# Designing a minibinder against a CopY/TcrY family repressor

The target is a bacterial copper transport repressor of the CopY/TcrY family.

Target sequence: MVERKIQVSNSELDVLKFIWRYEPVTCGLITHGMQERNSWHPSTTKTLIRRLLDKNVITFNTSKNQRYYTSLIKKQEFLETEIQRLLSGMDEGWISEVSYYLNGLVKRSDTEEFNDFKI

Starting binder: SKRFKKKLKPLLVELLLTKFKLEDAYEDGASEEKIKEIMREFNEILREIKELFEEYIKEEKEKKNQ

This is the structural model for those sequences.
Amino acid sequence: MVERKIQVSNSELDVLKFIWRYEPVTCGLITHGMQERNSWHPSTTKTLIRRLLDKNVITFNTSKNQRYYTSLIKKQEFLETEIQRLLSGMDEGWISEVSYYLNGLVKRSDTEEFNDFKI
Amino acid sequence: SKRFKKKLKPLLVELLLTKFKLEDAYEDGASEEKIKEIMREFNEILREIKELFEEYIKEEKEKKNQ
Repeated sequence: MVERKIQVSNSELDVLKFIWRYEPVTCGLITHGMQERNSWHPSTTKTLIRRLLDKNVITFNTSKNQRYYTSLIKKQEFLETEIQRLLSGMDEGWISEVSYYLNGLVKRSDTEEFNDFKI
Repeated sequence: SKRFKKKLKPLLVELLLTKFKLEDAYEDGASEEKIKEIMREFNEILREIKELFEEYIKEEKEKKNQ
């Protein structure tokens, strides 16, 4: 992959997922949500929000003296970019291994067992 | 390979979007019926991806045997 990409850490992605689900959303709701989901202290979440702002991944608008955060990157666009990066590194040996792995996943899902498809 | 990747990309995106949908449903305490519905969507996409890989591998074998 030769495209320049804004890197989003796993912790930043968790915050971004929360914003995608609830946007437009206040900092208070984000910190509360991350405390409930990840047991993060509010200061940790606020740091991650600032990093996402600095990266131009999210923005805010002020309404009724509160900041409401929204994502500048659509969920689908983010995933398309990440998948494109993955596919750019794919070769023929990898394809055979993934096909074998997929056969196992489909067989287990037919018995109502489920395994996550890894990115 | 270029055609394969072009077909694969949207399926992988759809798969991940459905995974996020499933995660959200668990967080929201959604009903068992809703969870099973989303799992069914996920498995259907996974089957499409599996079939696409199998088709590609078969095509590559045929090219090498020519």

Every structure here and every shift in binding comes from computational prediction, with nothing measured.

Mutant 1. L46→V likely disfavors complex formation. L46, on the binder's second helix, rests against the target's L105 and V106, whereas valine keeps no steady contact. The salt bridge from binder R47 to target D110 also goes. Valine is one carbon shorter, and probably cannot reach this hydrophobic patch. The starting design remains the current lead.

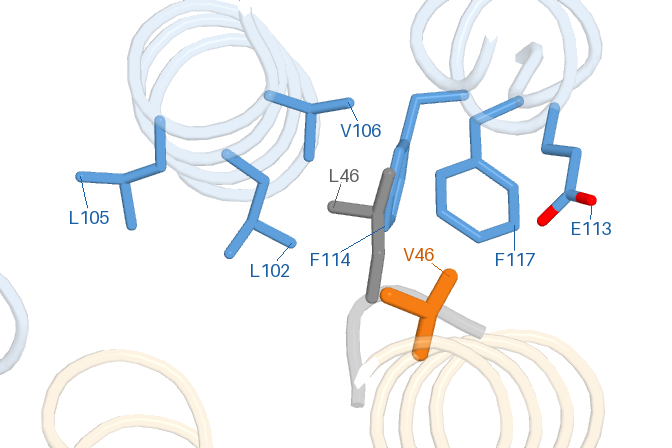
L46→V near target L105 and V106, with the old side chain in gray, the new one in orange and target residues in blue. The close-ups each come from a single predicted structure, whose polar contacts are dashed; the text follows the consensus of the predictions, so the two can differ.

Mutant 2. With E27→R installed, we expect an equivalent binder. E27, on the first helix, forms a salt bridge with the target's R37. Arginine still lies against R37, but brings a like charge close to it. Perhaps that retained contact offsets some of the repulsion. We keep glutamate.

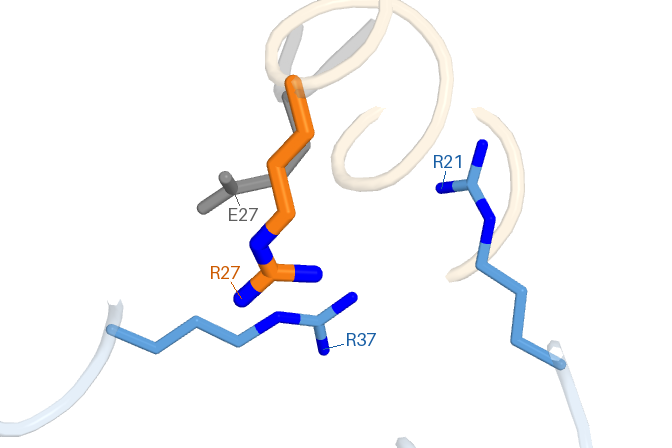
E27→R beside target R21 and R37.

Mutant 3. Predicted affinity after F20→W stands above that of the current lead. Phenylalanine, on the first helix, touches the target's K17, K75 and L79. Tryptophan keeps these and adds L13 and the target's own W20, while binder L22 picks up target F114. The larger ring seems to fill the space between hydrophobic residues and lysine stems more completely. This mutant becomes the current lead.

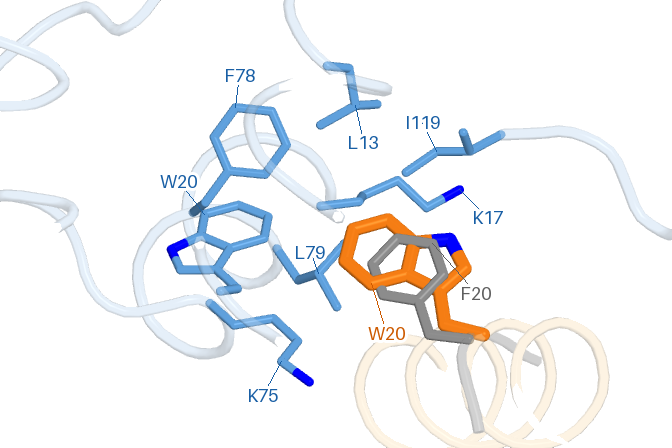
F20→W among target L13, K17, W20, K75 and L79.

Mutant 4. E27→K likely works against complex formation. In the current lead, glutamate lies against the target's R37. Lysine gives up that contact and leaves a positive charge nearby. Charge alone is an incomplete explanation, since arginine was tolerated in the starting design; the difference may be that arginine stayed in contact. Glutamate stays.

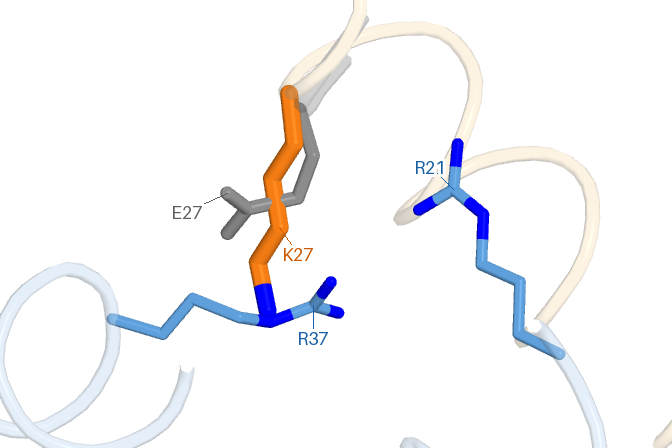
E27→K with target R21 and R37.

Mutant 5. With F53→M installed, the model predicts a far superior binder. On the second helix, phenylalanine meets the target's I95, V98, S99 and L102. Methionine holds on to I95 and V98, and trades the others for F117 and I119 at the target's C-terminus. The whole pose shifts: binder F4 gains target W94, binder L8 gains V98, and both L8 and K9 leave target L87. A flexible hydrophobic chain may let the helices settle in a way the rigid ring does not, so the gain need not be local. We carry M53 forward.

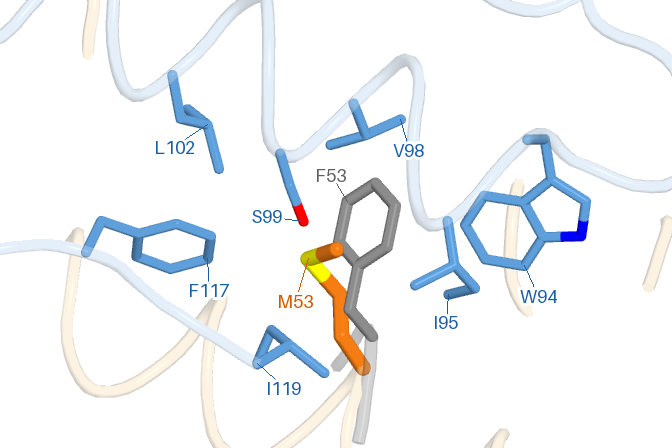
F53→M among target I95, V98, L102, F117 and I119.

Mutant 6. Computed affinity after W20→S falls below that of the current lead. Serine makes a hydrogen bond to the target's K75, but abandons the ring's broad contact with L13, K17, W20 and L79. The salt bridge from binder E23 to target K17 is lost too. With tryptophan ahead of both phenylalanine and serine, this site appears to reward bulk. We keep tryptophan.

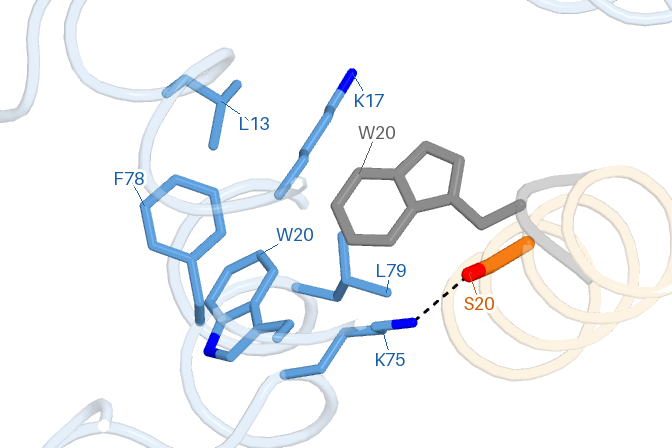
W20→S facing target L13, K17, W20, K75 and L79.

Mutant 7. K36→R likely leaves complex formation unaffected. Neither residue at this second-helix position makes steady contact with the target, and both are positive, so there is presumably little for the interface to notice. The current lead stands.

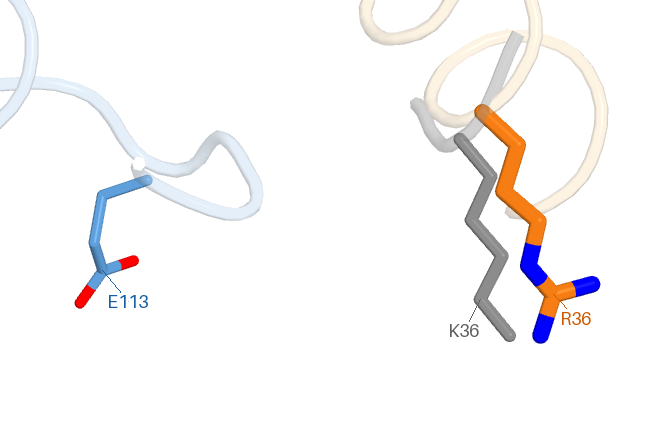
K36→R with target E113.

Mutant 8. With Y56→L installed, we expect an inferior binder. Tyrosine, late in the second helix, lies against the target's W94 and I95 and hydrogen-bonds to W94. Leucine touches both but has no hydroxyl for that bond, and binder L46 also loses target L102. Hydrophobic contact alone seems insufficient to replace the polar aromatic ring, which we retain.

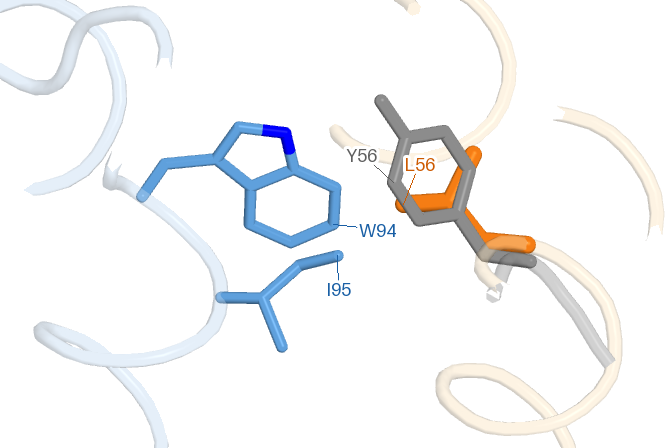
Y56→L beside target W94 and I95.

Mutant 9. Predicted affinity after K9→G is level with that of the current lead. Lysine, on the first helix, runs along the target's E80, I83 and Q84 and hydrogen-bonds to Q84. Glycine merely grazes I83 and L87. The contacts do not explain why losing a whole side chain costs so little, and they caution us that a visible interaction may be dispensable. Lysine stays.

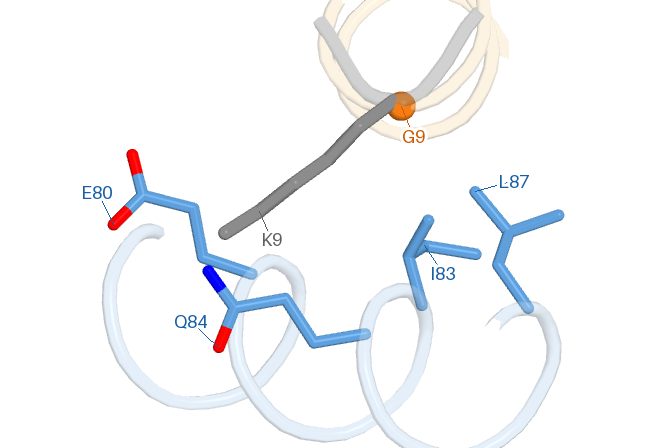
G9 in place of K9, opposite target E80, I83, Q84 and L87.

Mutant 10. L16→T likely favors complex formation. Leucine, in the middle of the first helix, contacts the target's L79, I83 and L105. Threonine gives up I83, keeps the other two and hydrogen-bonds to Y101. Nearby, binder L12 exchanges target L87 for V98 and L102, and binder K9 regains L87, although some contacts near the binder's N-terminus lapse. Threonine plausibly suits this spot because it offers a methyl to the leucines and a hydroxyl to the tyrosine. This is now the current lead.

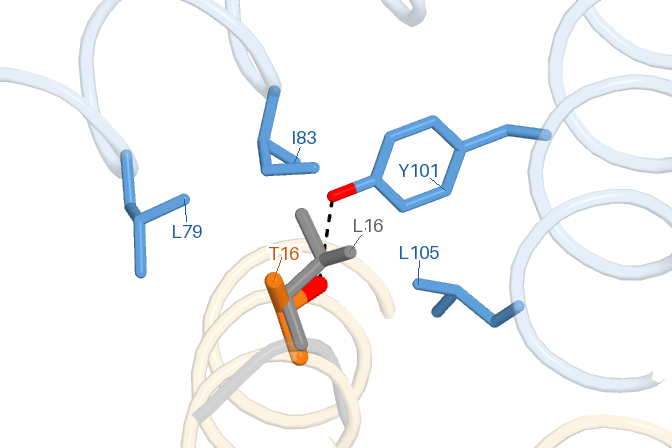
L16→T among target L79, I83, Y101 and L105.

Mutant 11. With Y26→I installed, the binder is predicted to do about equally well. Tyrosine, on the first helix, hydrogen-bonds to the target's E112, while isoleucine only brushes D110. That bond to the target's acidic stretch apparently contributes little. The change is not kept.

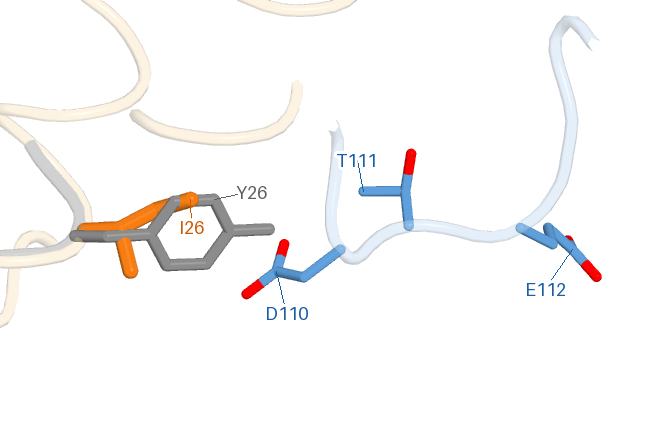
Y26→I near target D110 and E112.

Mutant 12. Modelled affinity after V13→I matches that of the current lead. Both residues reach from the first helix to the target's L79, E80 and I83. The extra carbon seems to fit without finding a new partner, and we stay with valine.

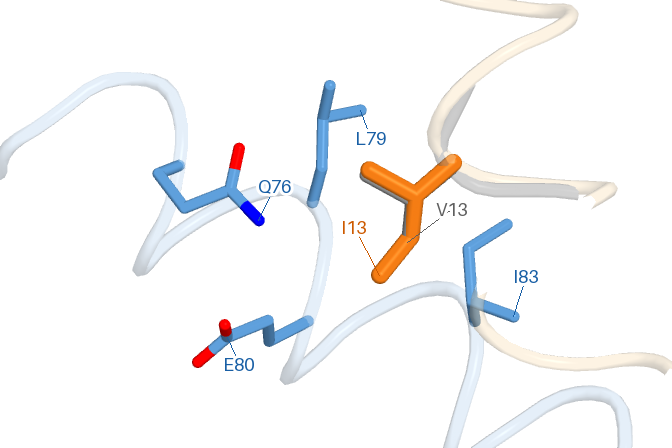
V13→I against target L79, E80 and I83.

Mutant 13. L12→Y likely hinders complex formation. Leucine, on the first helix, sits among the target's I83, V98 and L102. Tyrosine keeps I83 and reaches L86, but loses V98 and L102, and the hydrogen bond from binder T16 to target Y101 disappears. The long, polar-tipped ring probably fits this hydrophobic groove poorly and unsettles its neighbors. Leucine remains.

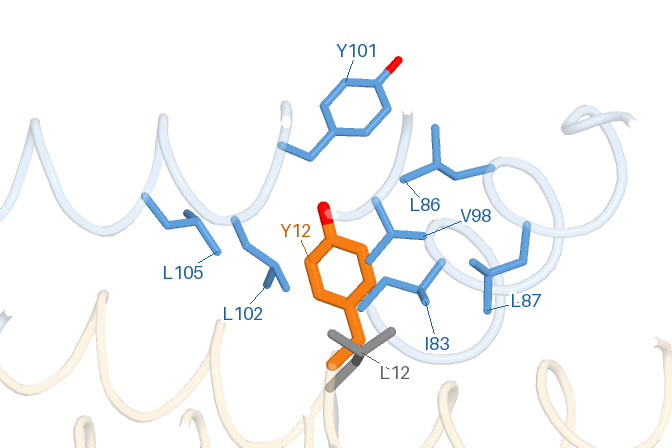
L12→Y among target I83, L86, V98, Y101 and L102.

Mutant 14. With K9→M installed, we expect a comparable binder. Methionine lies along the target's I83, Q84 and L87, giving up lysine's contact with E80 and its hydrogen bond to Q84. Together with glycine, this suggests that neither the charge nor the bond is essential at position 9. The current lead is unchanged.

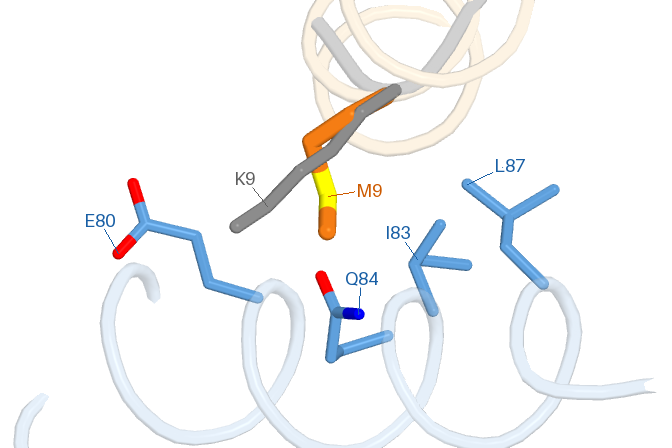
K9→M alongside target E80, I83, Q84 and L87.

Mutant 15. Predicted affinity after L8→I stands even with that of the current lead. Leucine, early in the first helix, contacts the target's W94 and V98. Isoleucine meets L87 instead, while binder F4 gains target W94 and binder M53 gains I95. This looks like an even exchange of hydrophobic contacts, and we keep leucine.

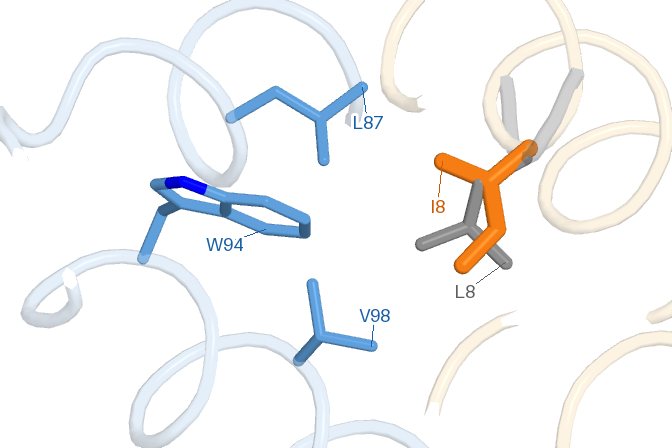
L8→I near target L87, W94 and V98.

Mutant 16. K50→I likely makes little difference to complex formation. Lysine and isoleucine both lean from the second helix onto the target's F117, so a hydrocarbon surface may be all that this ring needs. Binder L8 and L12 lose target V98 and L102, respectively, without evident cost. We leave the change behind.

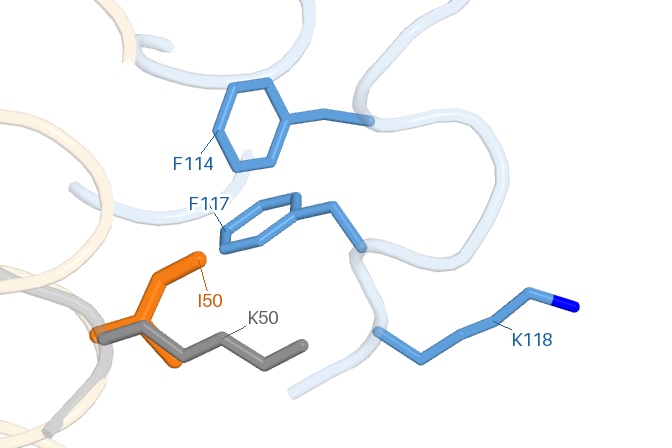
K50→I next to target F114 and F117.

Mutant 17. With L8→F + L12→M + D24→K + E27→A installed, the prediction is an inferior binder. All four lie on the first helix. F8 adds the target's L87 and I95 to W94 and V98, and M12 trades L102 for Y101. Farther along, K24 still touches target R21 but loses the salt bridge, A27 loses the bridge to R37, and binder D28 loses its own to R21. Weaker charge pairing with these arginines may outweigh the added hydrophobic contact, but we cannot assign the loss to any one change. None is carried forward.

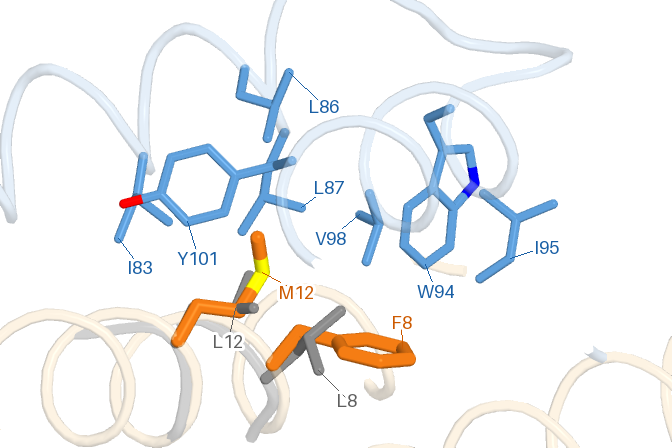
L8→F + L12→M among target I83, L87, W94, I95, V98 and Y101.

Mutant 18. Predicted affinity after F4→Y + K9→F + V13→I + E27→F rises above that of the current lead. Again, all are on the first helix. Y4 just grazes the target's W94, where F4 had no steady contact. F9 spreads over E80, I83, Q84 and L87 without lysine's hydrogen bond, and I13 keeps E80 and I83 but loses L79. F27 lies against R37, whose salt bridge passes from E27 to binder D24. The new rings may cover more surface while the arginine stays paired. V13→I was neutral alone and the others are untested singly, so the credit belongs to the set, which we keep.

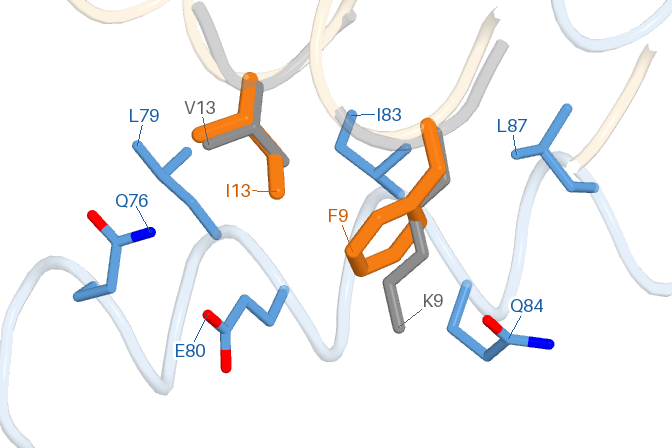
K9→F + V13→I facing target L79, E80, I83, Q84 and L87.

The best design overall is mutant 18, carrying F4→Y + K9→F + V13→I + L16→T + F20→W + E27→F + F53→M. Its interface is modelled with confidence, and it is predicted to bind far better than the starting design.

Final binder: SKRYKKKLFPLLIELTLTKWKLEDAYFDGASEEKIKEIMREFNEILREIKELMEEYIKEEKEKKNQ

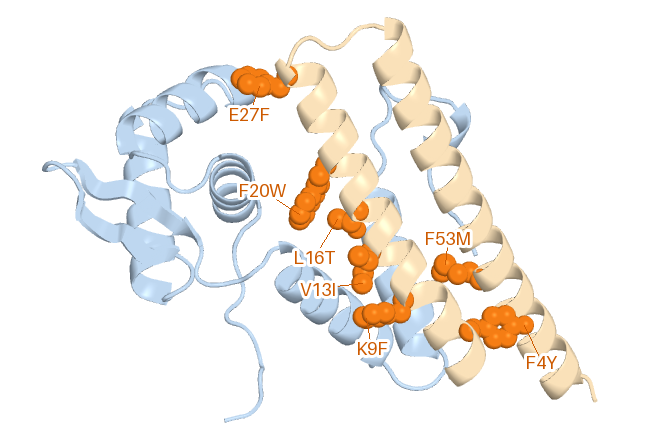
The final complex, with the target in pale blue, the binder in pale orange and side chains that differ from the start as orange spheres.

So what does this target want? The predictions favor two helices presenting a largely hydrophobic face, with a few well-placed polar groups. On the first helix, they favor a large aromatic at position 20 for the target's L13, K17, W20, K75 and L79, leucine at 12 for the groove around I83 and V98, and threonine at 16 to bond with Y101. On the second, flexible methionine at 53, facing the target's I95, V98 and F117, brings the largest predicted gain of any single change. Tyrosine is preferred to leucine at 56, beside target W94, and leucine to valine at 46.

The favored designs also pair acidic residues at binder positions 23, 24 and 28 with the target's K17, R21 and R37, though none of these is tested alone. Positions 8, 9, 13, 26, 36 and 50 tolerate the single changes tried, and phenylalanines at 9 and 27 are supported only as part of a combination. The predictions argue against a small residue at 20, a shortened one at 46, tyrosine at 12 and lysine at 27, and, more tentatively, against stripping away the acidic partners of the target's arginines.